The target is a Rap1a immunity protein domain-containing protein from Pseudoxanthomonas, possibly a single domain of it, and the binder is a helical minibinder of 85 residues.

Target sequence: MLAAMTVVDGACALTVADYEAQRDSADPEVRIAQGIYLLGLGNGFTYANAALATGGQRPLYCAPPKLALNEDNYRRIIDEALRKAREDGRVRDEEPVELFLLIGLSRTFPCA

Starting design: NRLFSEEELEEMERRGRENLEEFFDFLEREGFDDLYDFFEGNERAARIMASMPLGPAFDAVTAQHGIPLSSEIRRKFAEFLKKLQ

Predicted structure:
Amino acid sequence: MLAAMTVVDGACALTVADYEAQRDSADPEVRIAQGIYLLGLGNGFTYANAALATGGQRPLYCAPPKLALNEDNYRRIIDEALRKAREDGRVRDEEPVELFLLIGLSRTFPCA
Amino acid sequence: NRLFSEEELEEMERRGRENLEEFFDFLEREGFDDLYDFFEGNERAARIMASMPLGPAFDAVTAQHGIPLSSEIRRKFAEFLKKLQ
């Protein structure tokens, strides 16, 4: 969502480094603002995924429709995805954390 | 899934029910009868709308479903969604 507007470099997404600094910030306003962003991002993925399914396409992940995830749930999904990627040596601090949320959603809620 | 306990999954499910109830209560209170009927037949869309923050996703959903939202209705939806946060 936020990343859709930048010009040539397109690097306005929340980086892994930015995400971790915000998550670990001593300032609760920073943590709250991050939470609001993550909630919007994750719920946006929920809508996009439902649109794929409605269009007869394979969904990107299969969370039960009854579940409402909150920002802490999304943080835990991101953190687990980052942990696994680091075990594989596949994390760069400048990568967009939004990618890791999507990867994490797919691993946490796989489709049958 | 191995990330979330059964208790955490139950909390997510309860949160979903509560959000949905608050959303339908809002539609009923404001007298949005046509929208109430639409979302009653489209539970997945209702759950998404009930949990979305304000912004582009809200605009995309309303436009995609062809819901003709006047400025007054958009304002009331925006105020309702703020209260859910």

Every structure here is a computer prediction, and every effect on binding is judged from those models rather than measured.

The binder's opening loop lays L3 and F4 against the target around R76, I77 and T108. Its first helix follows a target loop running from K66 to N70, while its third and fourth helices meet a target helix around Y47. Each mutant is built on and compared with the incumbent, the best design so far.

What happens with the binder replacements E13S and I48V?

This mutant is expected to be a weaker binder. In the incumbent, E13 rests against target K66 and I48 against target Y47. Both new side chains are shorter and may fall short of those partners, but the mutant has no reliable modelled placement in which to check.

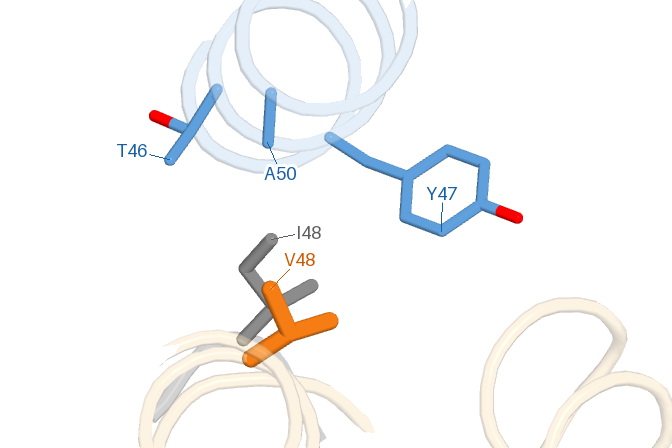
I48V beside target T46, Y47 and A50, with the old side chain gray, the new one orange and target residues blue. Each close-up shows one of several predicted models, with close polar atoms joined by dashes; the text follows the consensus of the predictions, so the two can differ.

How do I48F and A60L fare?

A weaker binder is expected. Binder I48 trades its contact with target Y47 for an uncertain placement of a larger ring, and A60, with no steady target contact before, also grows. Crowding is possible, though the model is too unsure to show it.

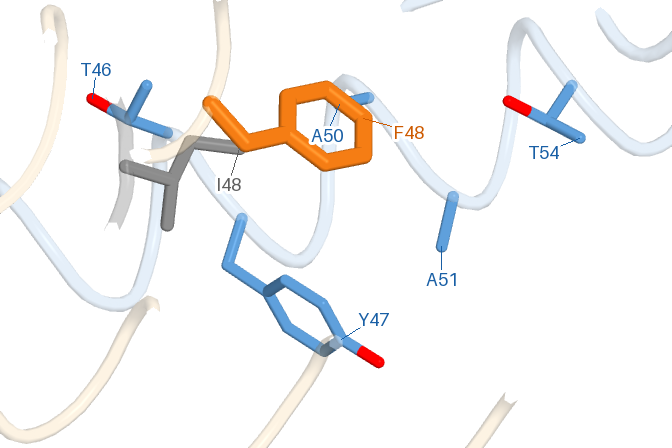
I48F laid onto the incumbent's pose, near target T46, Y47 and A50.

What about F4I with M12Y?

The mutant is expected to be a much weaker binder. Binder F4 sits among target N73, R76, I77, T108 and F109. Binder M12 lies against target L67, L69 and N73, its backbone hydrogen-bonded to that of A68. Losing one ring and adding another could spoil either fit, and no dependable pose emerges to say which.

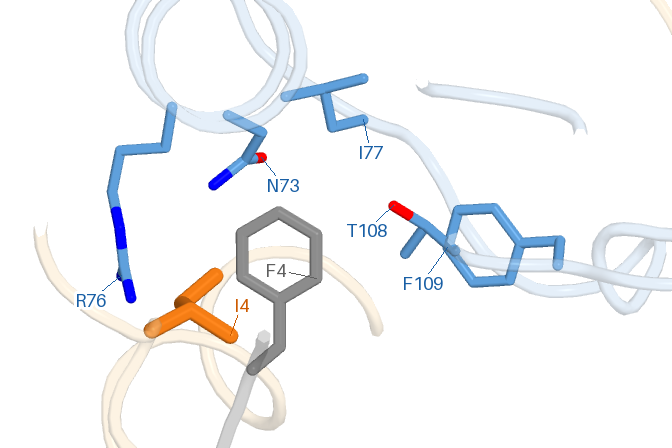
F4I laid onto the incumbent's pose, among target N73, R76, I77, T108 and F109.

What do L9Q and R15D do?

They are expected to make a far weaker binder, one the prediction cannot place with confidence. Binder L9 only grazes target L67, but R15 hydrogen-bonds to target N73 and the backbone of A68. A short, negative aspartate cannot donate hydrogen bonds as arginine does, which may account for the loss.

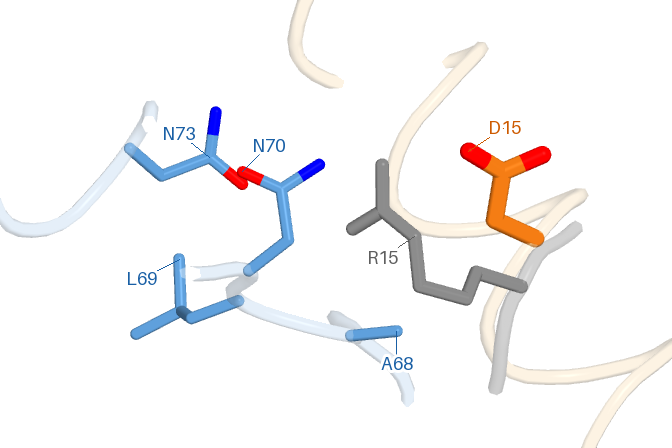
R15D beside target A68, L69, N70 and N73.

How does R44Y with V61I compare?

This mutant is expected to bind about as well as the incumbent, which stays. Binder Y44 leans on target A50 just as arginine did, while I61 touches target Y47 more faintly than valine. Other contacts shuffle: binder L20 picks up target K66, for instance, and S51 loses its backbone hydrogen bond to target N43. Gains and losses seem to cancel.

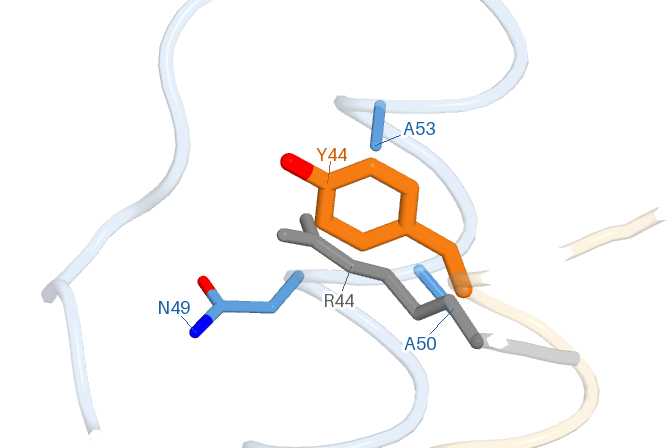
R44Y near target N49, A50 and A53, with the old binder laid onto the new pose.

What comes of F4L and E13L?

A much weaker binder is expected, and its position on the target is uncertain. Leucine keeps binder position 4 hydrophobic but lacks the flat ring that spans the patch by target I77 and F109. At position 13 it removes a negative charge beside target K66. Either could matter.

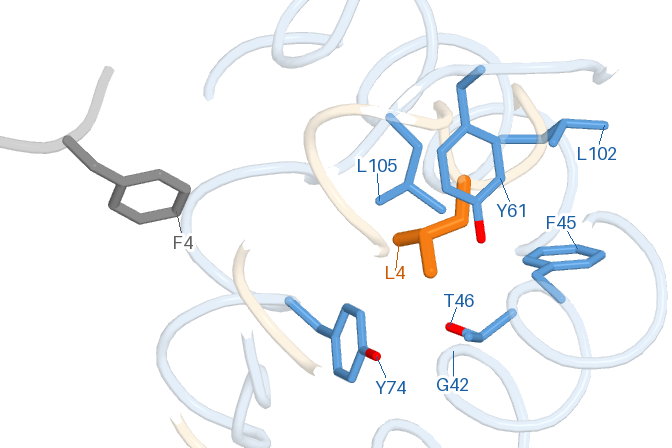
F4L laid onto the incumbent's pose, with target residues including F45, Y74, L102 and L105.

How does the binder respond to L3M and F4Y?

It is expected to become far weaker. In the incumbent, L3 rests on target I77, E80 and T108 and hydrogen-bonds through its backbone to R76. Methionine changes that shape, while tyrosine adds a hydroxyl to the ring at position 4. With no trustworthy pose, neither can be singled out.

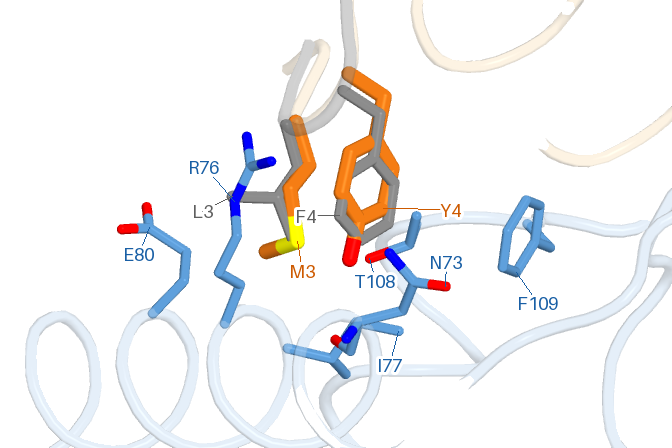
F4Y and L3M beside target N73, R76, I77, E80, T108 and F109.

And F4Y paired with A60I?

This too is expected to be a much weaker binder, with no settled pose. Binder A60 has no steady target contact to lose, and both F4Y mutants fare badly, so the hydroxyl may fit poorly among target N73, I77 and F109. The bulk of I60 could also contribute.

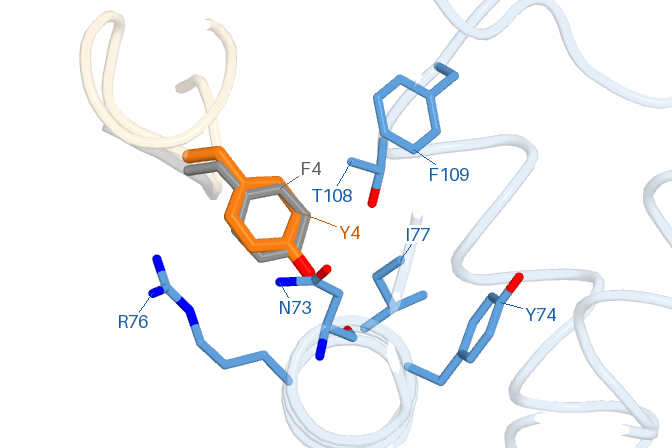
F4Y among target N73, Y74, R76, I77, T108 and F109.

What is the effect of M12I and G16M?

The expectation is a far weaker binder. Binder M12 and G16 both face the target loop around A68, the glycine only brushing K66 and A68. A branched residue at 12 and a long one at 16 might hold the helix away from that loop, although the new contacts cannot be reliably modelled.

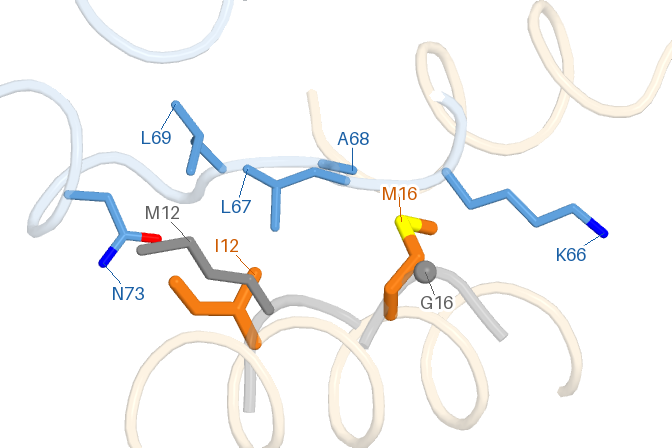
M12I and G16M along target K66, L67, A68, L69 and N73.

Where do R44K and R47D lead?

This mutant is expected to be a much stronger binder and becomes the incumbent. Binder R47 lay against target K66, one positive charge beside another, and D47 now forms a salt bridge with it. Binder K44 gives up arginine's contact with target A50. Binder A50 also gains target K66 and M52 gains target N43 and T46, while a few contacts lapse, including binder I48 with target Y47. The charge reversal is the likeliest cause, though it is not tested alone.

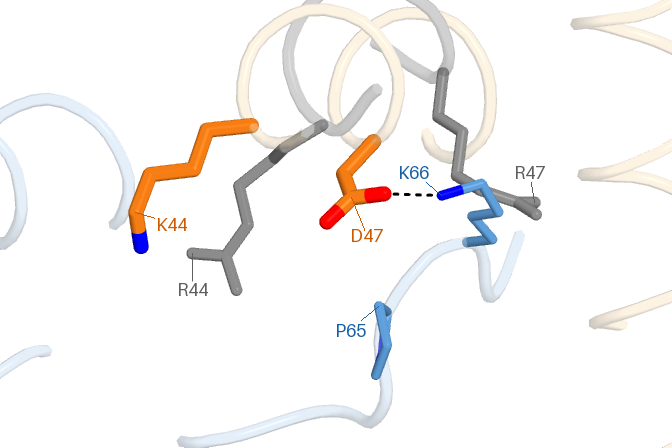
R47D and R44K with target P65 and K66, the old binder laid onto the new pose.

What do E8T and R15E do to the new incumbent?

They are expected to yield a much weaker binder, which cannot be placed with any certainty. Threonine cannot reproduce the salt bridge from binder E8 to target R76, and glutamate cannot donate R15's hydrogen bonds to target A68 and N73. Both losses are plausible causes.

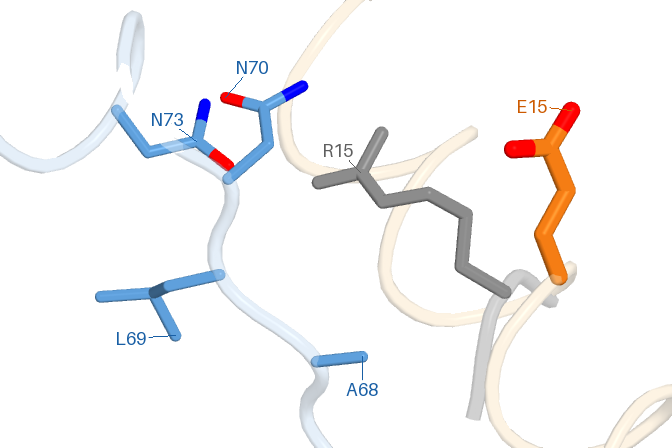
R15E laid onto the incumbent's pose, beside target A68, L69, N70 and N73.

How do E8D and L9M turn out?

A stronger binder is expected, and this mutant takes over, carrying K44 and D47 with it. Binder D8 keeps the salt bridge to target R76. Where L9 only skimmed target L67 and F109, the longer M9 settles against both, probably filling that hydrophobic patch better. Target Y47 also gains contact with binder I48 and hydrogen bonds with Q64 and the backbone of A60. The credit belongs to the pair.

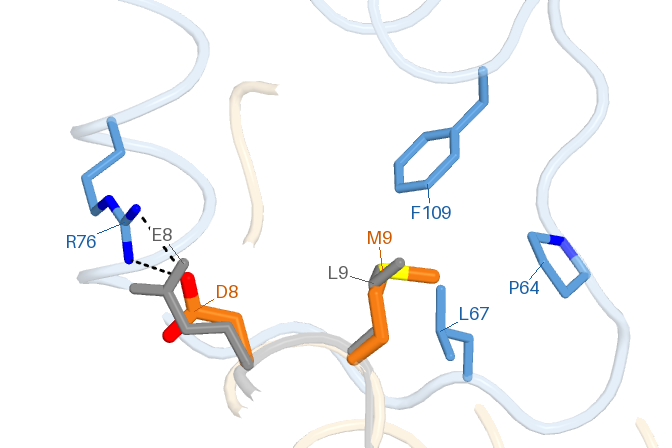
L9M and E8D with target P64, L67, R76 and F109.

What follows from E28R and M52A?

The result is expected to be a weaker binder. Binder position 28 has no steady target contact either way. A52 still meets target N43, T46 and Y47 and adds a backbone hydrogen bond to Y47. Binder E43 gains a salt bridge to target K66, but L20 loses K66, P53 loses target N43 and A60 loses its bond to Y47. Alanine may bury less surface, though these mixed changes give no clear explanation.

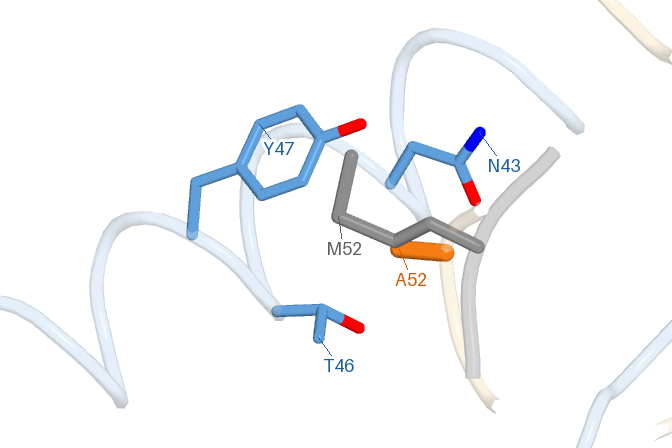
M52A beside target N43, T46 and Y47.

What happens with F4E and E13W?

This mutant is expected to be a far weaker binder and has no dependable pose. Glutamate puts a charge where binder F4 meets hydrophobic target I77 and F109, probably a poor match despite nearby R76. Tryptophan adds bulk where E13 just grazes target K66 and L67.

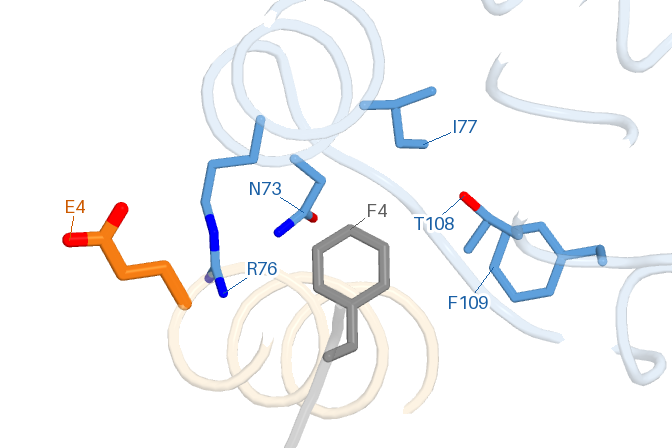
F4E laid onto the incumbent's pose, among target N73, R76, I77, T108 and F109.

How do L20Q and Q64I compare with the incumbent?

Together they are expected to give a much weaker binder. Binder Q20 hydrogen-bonds to target K66, where leucine simply rested. Binder I64 loses glutamine's hydrogen bond to target Y47 and lies against target A51 and T54 instead. Y47 also loses binder I48 and A60, which suggests that loosening its surroundings costs more than the new contacts repay.

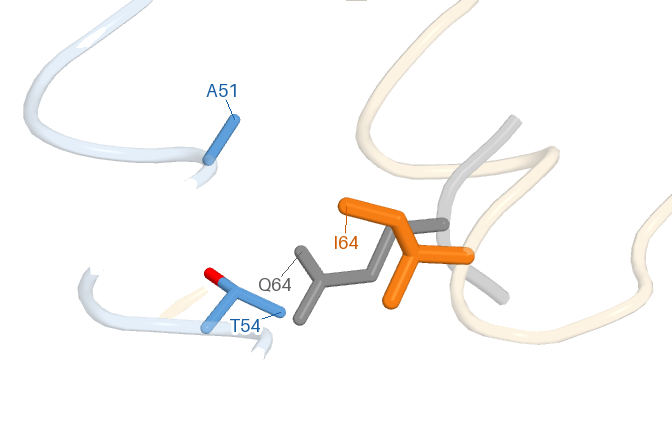
Q64I near target A51 and T54, with the old binder laid onto the new pose.

What about M12I with S51T?

A weaker binder is expected. Binder I12 still touches target L67, L69 and N73, but meets A68 without the backbone hydrogen bond that M12 made. Binder T51 rests on target T46, which serine only brushed. The missing bond may be the cost, consistent with the earlier M12I mutant, though neither isolates it.

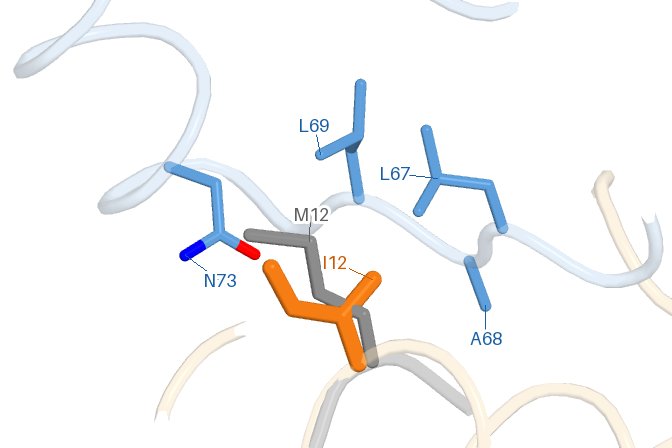
M12I beside target L67, A68, L69 and N73.

The best design overall carries E8D, L9M, R44K and R47D. It has a confidently predicted interface and is expected to be a much stronger binder than the starting design.

Final design: NRLFSEEDMEEMERRGRENLEEFFDFLEREGFDDLYDFFEGNEKAADIMASMPLGPAFDAVTAQHGIPLSSEIRRKFAEFLKKLQ

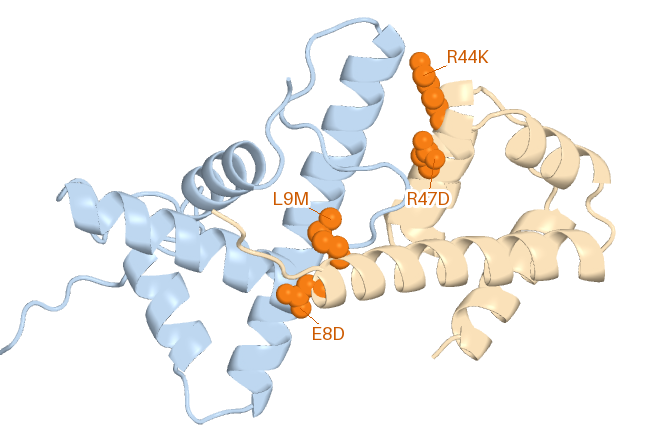
The whole final complex, with the target pale blue, the binder pale orange and the side chains changed from the start as orange spheres.

What does this target want from a binder?

Replacements always come in pairs here, so preferences at single positions are inferences. The predictions favor phenylalanine at binder position 4, next to L3, covering the target patch around I77 and F109. Along the first helix they favor an acid at 8 for target R76, methionine at 9 for L67 and F109, methionine at 12 with its backbone bonded to A68, and arginine at 15 to donate hydrogen bonds to A68 and N73.

Target K66 appears best served by aspartate at binder position 47, with leucine at 20 alongside. Around target Y47, the models favor isoleucine at binder position 48, methionine at 52, alanine at 60 and a hydrogen-bonding glutamine at 64.

They disfavor aliphatic residues, tyrosine or glutamate at binder position 4, isoleucine or tyrosine at 12, acids at 15, a positive charge at 47, and changes that strip contacts from target Y47.